Scientist: The target is a bacterial SHSP domain-containing protein, with this sequence: MSRNMKRKPVDEEKGPQGVCMMGRVMLVDISDEAAYRPLSDVHETPEEVVIRMELPGVSREGIDVRVRGQRIVVVGEKQPDTAAGDVSYLCVERIFGRFHRAFDVSGSVNLARMTAVLKGGVLILFLPKVSERRGQERRIPVVTEG

The starting minibinder is: SRNERMYEELMEYVKKFDGDKARRWEKVLRKLKERGLYDEMEIIYNLMQRGEVKIFEKAMDYLERELQ

The predicted pose of the binder on its target:
């Protein structure tokens, strides 16, 4: 039997129920009425921050992503399957219902250029970092339309 | 500097909390400054500015645990 590499148990308040901060992004649980709490990861590269949110079985049309100031808000609903005919549920472990997740970001993230992709039941938010030479002279190209 | 202003305003803000909270959270702010964690500082600064006290308190407690 191979050894389980599972991380030792940590404070149960860690993760999706509370606050988790990863550098320039803070995951915030701002709704106490959301029944479904999708697990989320945040990682960064030199060029961007990437947020991944597990939303298996949620359609693209069922996900609403909005930006308000320095806050990203992801809302929607994970629908249960529609059963046909008489069924008896013997074991139900899947969580369904509304989800509402928020991410507060620092000004070092360019929210105006954020993109979102749903792939394989995972919502992926790409947050480019601000490439800024503050206080330095910068040439502004003049372009023509057309 | 903007970072110094954020730090000073946050320090004055946390001093208004009761009991051990003020002392614990002052230590958190000093660690943020000492380690140059200004992205994190800006996030909690914005919470203060928006008056989101409950979220601010949760964020400070989280940072306290993570910055030990």
């Amino acid at each position: 039997m191979s050894r389980n590499m599972k991380r030792k148990p940590v404070d149960e308040e860690k993760g999706p129920q509370g606050v988790c901060m990863m550098g320039r992004v803070m995951l915030v649980d701002i709704s106490d009425e959301a029944a479904y709490r999708p697990l989320s990861d945040v990682h960064e590269t030199p060029e961007e921050v990437v947020i991944r949110m597990e939303l298996p079985g949620v359609s693209r049309e069922g996900i609403d992503v909005r930006v308000r100031g320095q806050r990203i808000v992801v809302v929607g609903e994970k629908q249960p399957d529609t059963a046909a005919g008489d069924v008896s549920y013997l074991c139900v472990e899947r969580i369904f219902g509304r989800f509402h997740r928020a991410f507060d970001v620092s000004g070092s993230v360019n929210l105006a250029r954020m993109t979102a992709v749903l792939k394989g039941g995972v919502l992926i938010l790409f947050l480019p970092k601000v490439s800024e030479r503050r206080g330095q002279e910068r040439r502004i190209p003049v372009v023509t339309e057309g | 500097s903007r970072n110094e202003r954020m730090y000073e305003e946050l320090m004055e803000y946390v001093k208004k909390f009761d009991g051990d909270k003020a002392r614990r959270w002052e230590k958190v702010l000093r660690k943020l400054k000492e380690r140059g964690l200004y992205d994190e500082m800006e996030i909690i600064y914005n919470l203060m500015q928006r008056g989101e006290v409950k979220i601010f308190e949760k964020a400070m407690d989280y940072l306290e645990r993570e910055l030990q």

Colleague: All structures and binding effects here are computed rather than measured, and may be mistaken.

Scientist: Does R65Y weaken the binder's hold on the target?

Colleague: No, the predicted hold is about the same. R65, in the binder's fourth helix, forms a salt bridge with target D11, whereas tyrosine only grazes target P16. That bridge seems dispensable, and the starting design remains the incumbent.

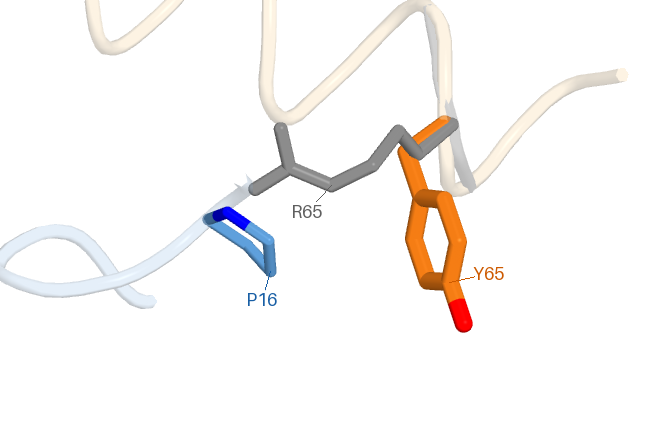
R65Y near target P16, with the old side chain overlaid in gray, the new one in orange and the target in blue. Only one of the repeated predictions is pictured each time, with dashes for its possible hydrogen bonds; the text goes by what most predictions agree on, which may be fewer bonds.

Scientist: Would D39L, E40R and E52K together make the binder better?

Colleague: Probably not; it looks far worse, with no reliable placement on the target. In the incumbent, D39 in helix 3 pairs with target R24 and hydrogen-bonds to target S106 and S108. Binder E40 lies against target M21 and G23, and E52, in a loop, pairs with target R71. Removing acids that face arginines, and putting lysine opposite one, plausibly costs attraction, though the blame can't be divided.

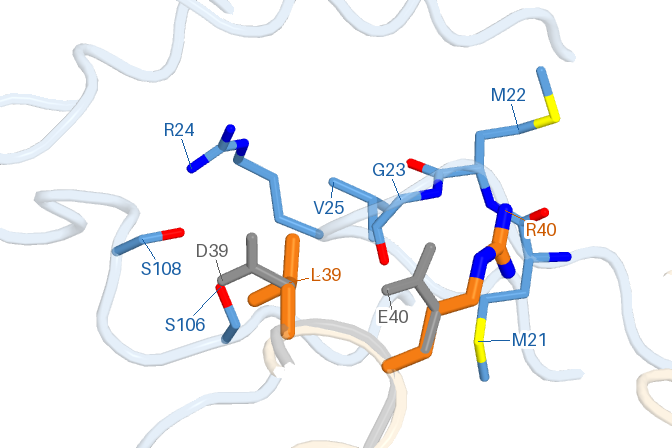
D39L and E40R laid onto the earlier pose, near target M21, G23, R24, S106 and S108.

Scientist: Tell me plainly whether E42Y with L63W helps or harms binding.

Colleague: It harms predicted binding badly, leaving no dependable pose. Binder E42, in helix 3, hydrogen-bonds to the backbone of target G107, while L63, in helix 4, rests against target M21. Either aromatic ring might be too bulky for its place.

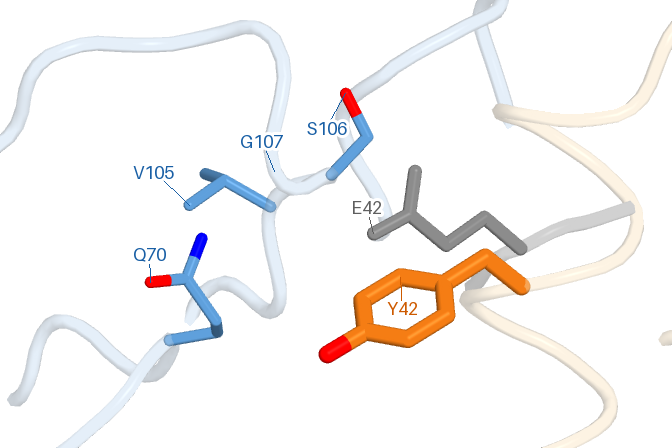
E42Y beside target Q70, V105, S106 and G107.

Scientist: Do E40Q, K58A and Y62E leave binding unchanged?

Colleague: No, predicted binding goes up, and this variant becomes the incumbent. Q40 still meets target M21 and G23, and A58, in helix 4, still meets target V19. Y62, a turn further along, lies across target V19, C20 and M21 and hydrogen-bonds to the M21 backbone; glutamate only brushes that strand. With no contact gained, the improvement has no evident source.

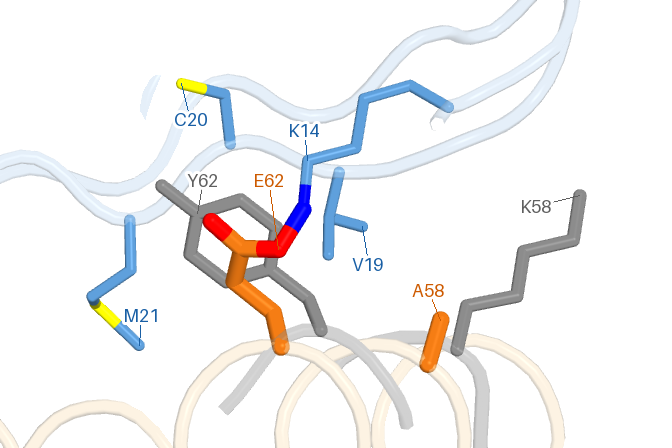
Y62E and K58A near target K14, V19, C20 and M21.

Scientist: Assume E42Y is introduced alone. Is binding predicted to drop?

Colleague: Yes, it's predicted to drop, so the incumbent stays. Here E42 has its hydrogen bond to the target's G107 backbone and also a salt bridge with target R134. Tyrosine leans against target Q70, S106 and G107 but keeps neither interaction. This loop appears to value polar bonding over added surface.

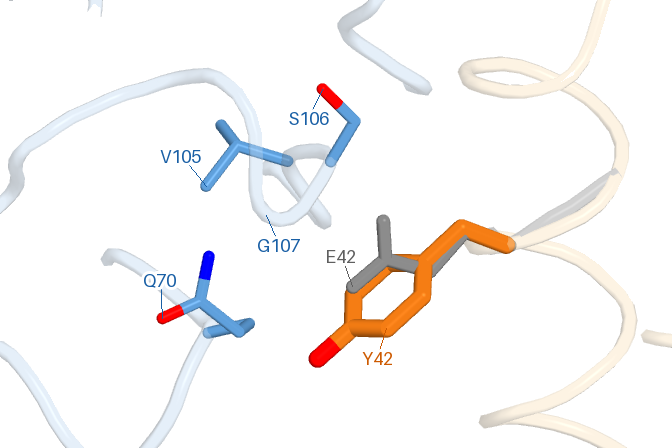
E42Y with the old binder overlaid, beside target Q70, S106 and G107.

Scientist: Do I43V and L47Q loosen the binder's grip?

Colleague: No, the modelled grip becomes firmer, and both are carried forward. Binder I43, in helix 3, sits among target M21, R24, V25, M26 and D104 through S106. The smaller valine keeps M26, D104 and V105. Position 47 trades leucine's contact with target M26 for a glutamine hydrogen bond to target D104, and binder Q40 now bonds to the target's G23 backbone. The helix may seat better, but neither substitution can claim sole credit.

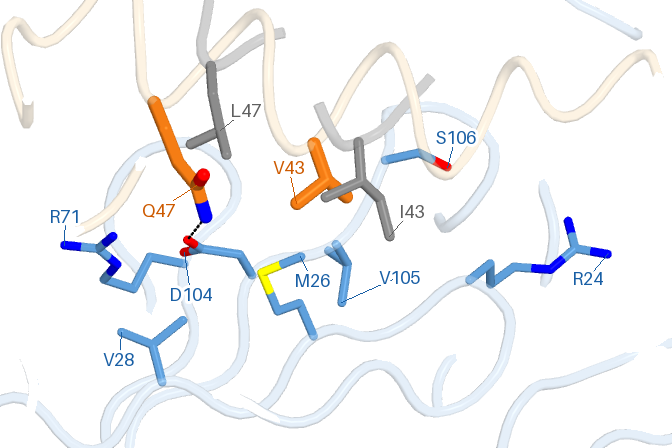
I43V and L47Q among target R24, M26, D104, V105 and S106.

Scientist: Would D39Q with I44V improve the binder?

Colleague: Probably not; it looks much worse. Glutamine keeps the hydrogen bonds to target S106 and S108 but, being neutral, loses the salt bridge with target R24. Binder I44 only skims target M26, and valine has no lasting contact. The missing charge is the likelier cause, although a change within helix 3 could contribute.

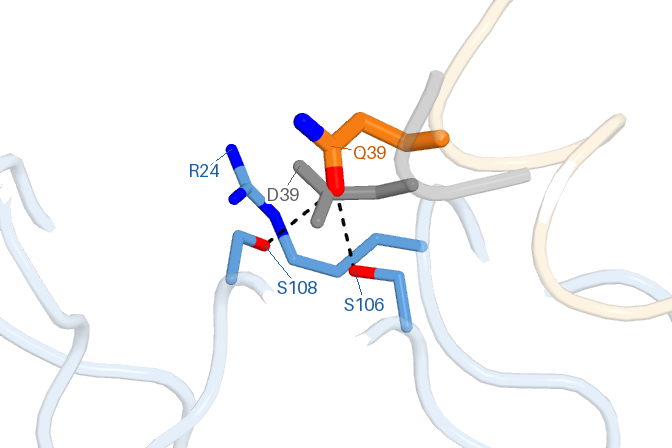
D39Q beside target R24, S106 and S108.

Scientist: Plainly, does E42D help or harm?

Colleague: It helps, by prediction, and gives a new incumbent. Aspartate gives up the salt bridge with target R134, keeps the hydrogen bond to the G107 backbone and adds one to target S106. I infer that a shorter, less flexible acid fits this loop better, and that the R134 bridge isn't essential.

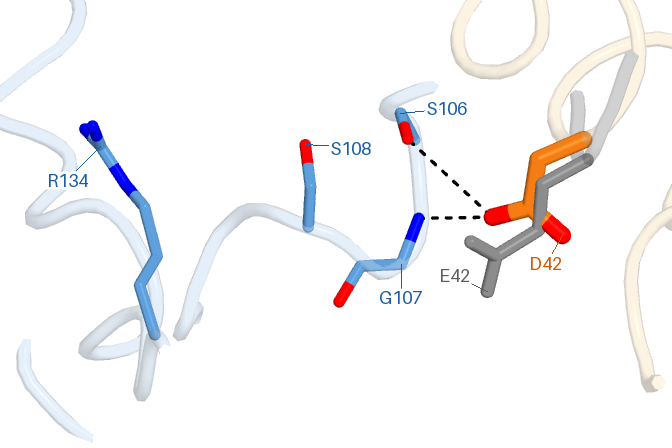
E42D near target S106, G107, S108 and R134.

Scientist: Is binding unchanged by D42Y, V43A and L63F?

Colleague: No, computed binding falls sharply, and no credible pose emerges. Tyrosine removes the acid that bonds to the target's S106–G107 loop. Alanine shrinks V43, which in this incumbent touches target M21, M26 and D104 through S106, and phenylalanine enlarges the residue facing target M21. Tyrosine at 42 already looks unfavorable alone; the other two can't be judged separately.

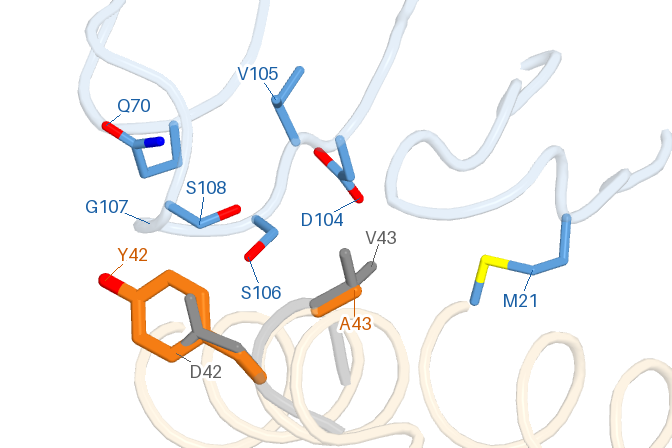
V43A and D42Y laid onto the earlier pose, near target M21, D104, V105, S106 and G107.

Scientist: Suppose D20E is introduced. Is binding expected to drop?

Colleague: No, it's expected to stay level, and the incumbent stands. Binder position 20, in helix 2, makes no sustained target contact with either acid. Binder D42 gains some contact with target S106, to no apparent benefit.

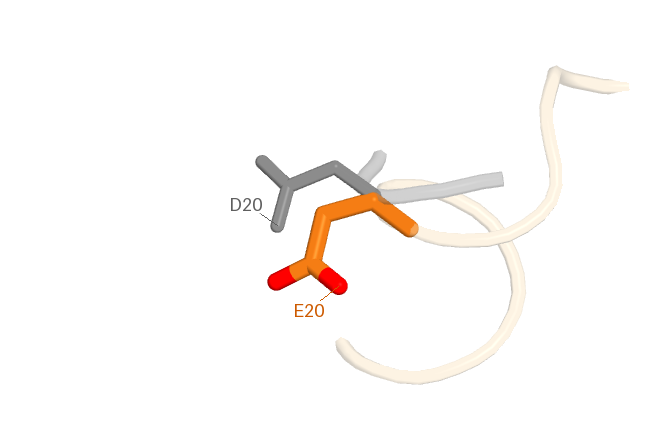
D20E, with no target residue close enough to draw.

Scientist: Does M60V reduce the binder's hold?

Colleague: Yes, the predicted hold is greatly reduced. Neither side chain at this helix 4 position steadily touches the target, yet the pose shifts. Binder Q40 loses its bond to the target's G23 backbone and V43 leaves target D104, while new contacts, such as Q47 with target M26, don't compensate. Valine is shorter, branched and less suited to helices, so it may disturb the fold that positions the binding residues.

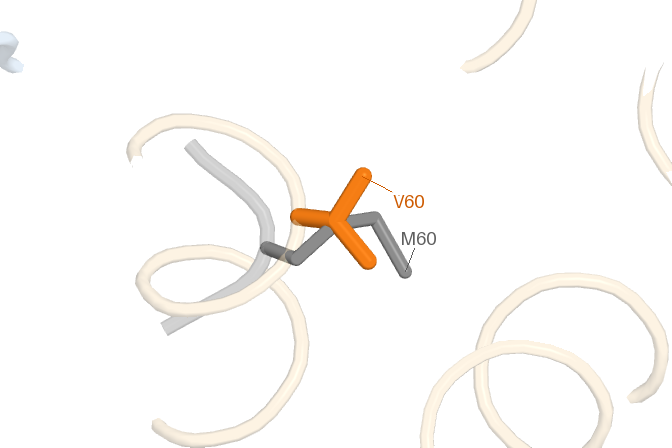
M60V, with no target residue within drawing range.

Scientist: Would E52V and I55M make a better binder?

Colleague: Probably not; it looks far worse and can't be placed with confidence. Binder E52 pairs with target R71, despite lying near the like-charged target D104, and valine can't form that bridge. I55, early in helix 4, nestles against target P16 and V28, where a flexible methionine might fit less well. Either could be responsible.

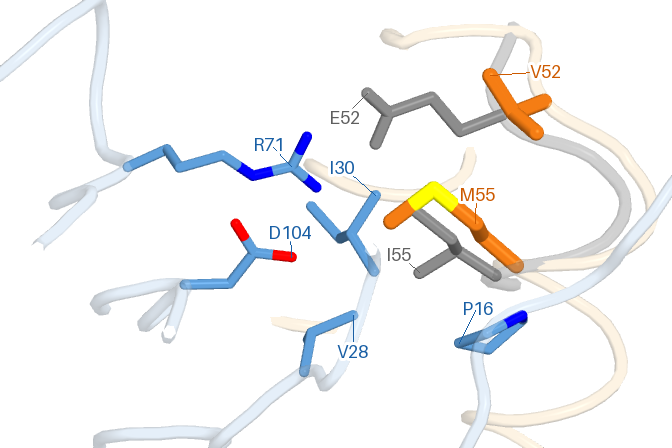
I55M and E52V laid onto the earlier pose, near target P16, V28, R71 and D104.

Scientist: Does E52H alone help or harm?

Colleague: It harms predicted binding severely, with no trustworthy pose. This variant isolates position 52. Histidine is mostly neutral, so it should ease any repulsion from target D104 but forfeit the salt bridge with target R71. The attraction seems to matter more, which also fits the variants carrying lysine or valine here.

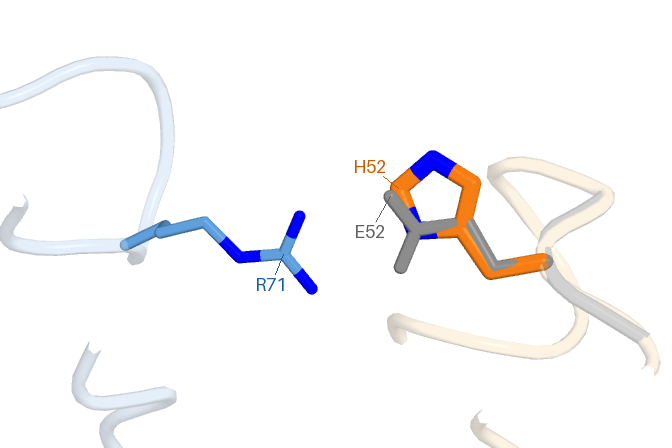
E52H laid onto the earlier pose, beside target R71.

Scientist: Do K16S, A59G and E66M leave binding as it is?

Colleague: No, modelled binding rises, and all three join the incumbent. Position 16, in helix 1, has no steady target contact either way. In helix 4, A59 rests on target M26, while glycine only grazes it and V19. Methionine at 66 settles against target M21, which glutamate hardly reaches. Binder E62 also gains contact with M21 and a hydrogen bond to its backbone. A nonpolar partner for M21 and a closer helix could explain the gain, though these substitutions aren't separated.

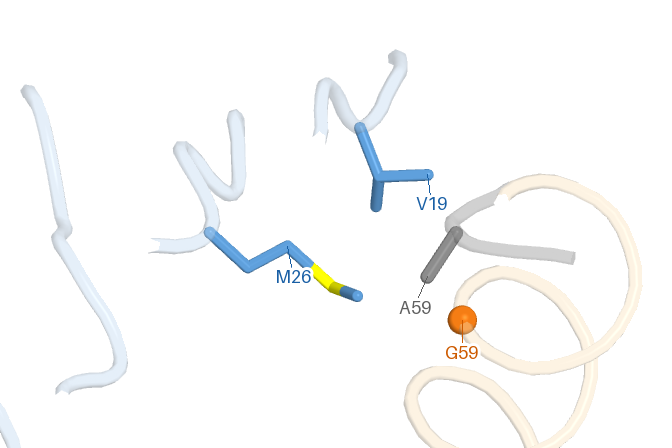
A59G beside target V19 and M26.

Scientist: Assume Q40M is made. Is binding predicted to fall?

Colleague: Yes, it's predicted to fall steeply. Q40 touches target M21 and hydrogen-bonds to the G23 backbone. Methionine lies against G23 but loses both the bond and the M21 contact. Farther away, binder K54 stops nestling against target E13, K14 and G15. A polar side chain may help anchor helix 3 here.

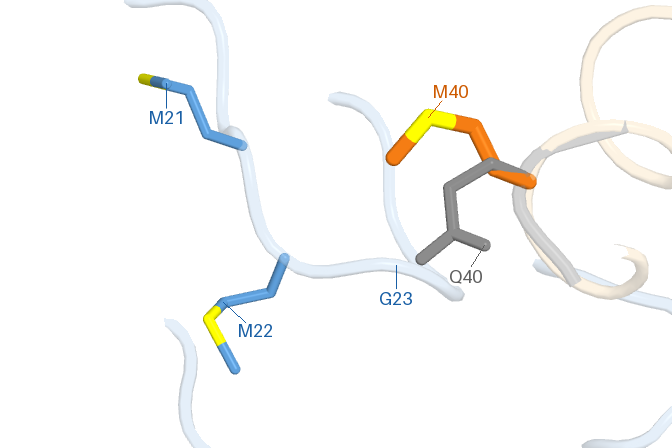
Q40M with the old binder overlaid, near target M21, M22 and G23.

Scientist: Do D39N and E62M weaken the hold?

Colleague: Yes, the predicted hold is far weaker, with no convincing pose. Asparagine has aspartate's shape but lacks the charge to pair with target R24. Methionine replaces E62, which lies along target V19 through M21 and bonds to the M21 backbone, something a methionine side chain is poorly equipped to do. Both losses could matter.

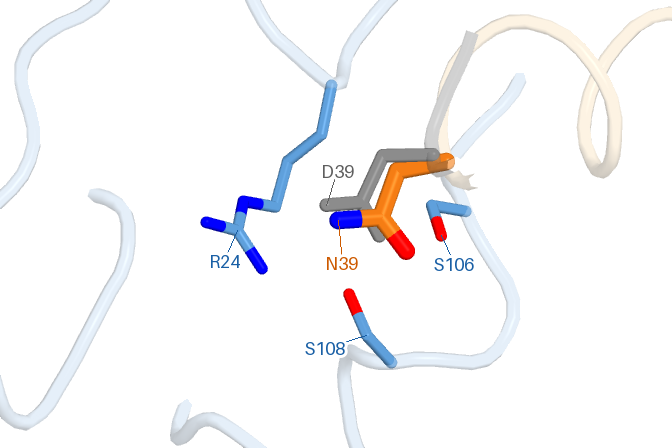
D39N laid onto the earlier pose, beside target R24, S106 and S108.

Scientist: Which design comes out best overall?

Colleague: The one carrying K16S, E40Q, E42D, I43V, L47Q, K58A, A59G, Y62E and E66M. It is predicted to bind far better than the start, with a confidently modelled interface. Its sequence is: SRNERMYEELMEYVKSFDGDKARRWEKVLRKLKERGLYDQMDVIYNQMQRGEVKIFEAGMDELERMLQ

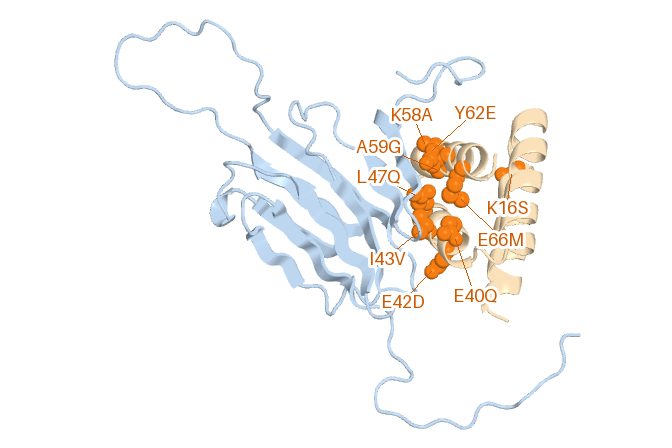
The final complex, with the target pale blue, the binder pale orange and side chains that differ from the start as orange spheres.

Scientist: What does this target want from a binder?

Colleague: The predictions favor acids at binder positions 39 and 52, facing target R24 and R71. The case for 52 is firmer, since 39 only changes alongside other positions. They also favor a short acid at 42 for the target's S106–G107 loop and glutamine at 40 for its G23 backbone. Binder Q47 and R50 supply polar partners for target D104.

Between those anchors, the favored design uses modest nonpolar side chains: V43 against target M21, M26 and V105, L63 and M66 against M21, and I55 and A58 over P16, V19 and V28. Binder E62 bonds to the target's M21 backbone, and the backbones of V53 and K54 bond to target E13.

The predictions argue against removing the charge at 39 or 52, tyrosine at 42 and methionine at 40. Aromatics at 63 are suspect, though seen only in combinations. They also favor keeping methionine over valine at 60, which appears to support the interface without being part of it.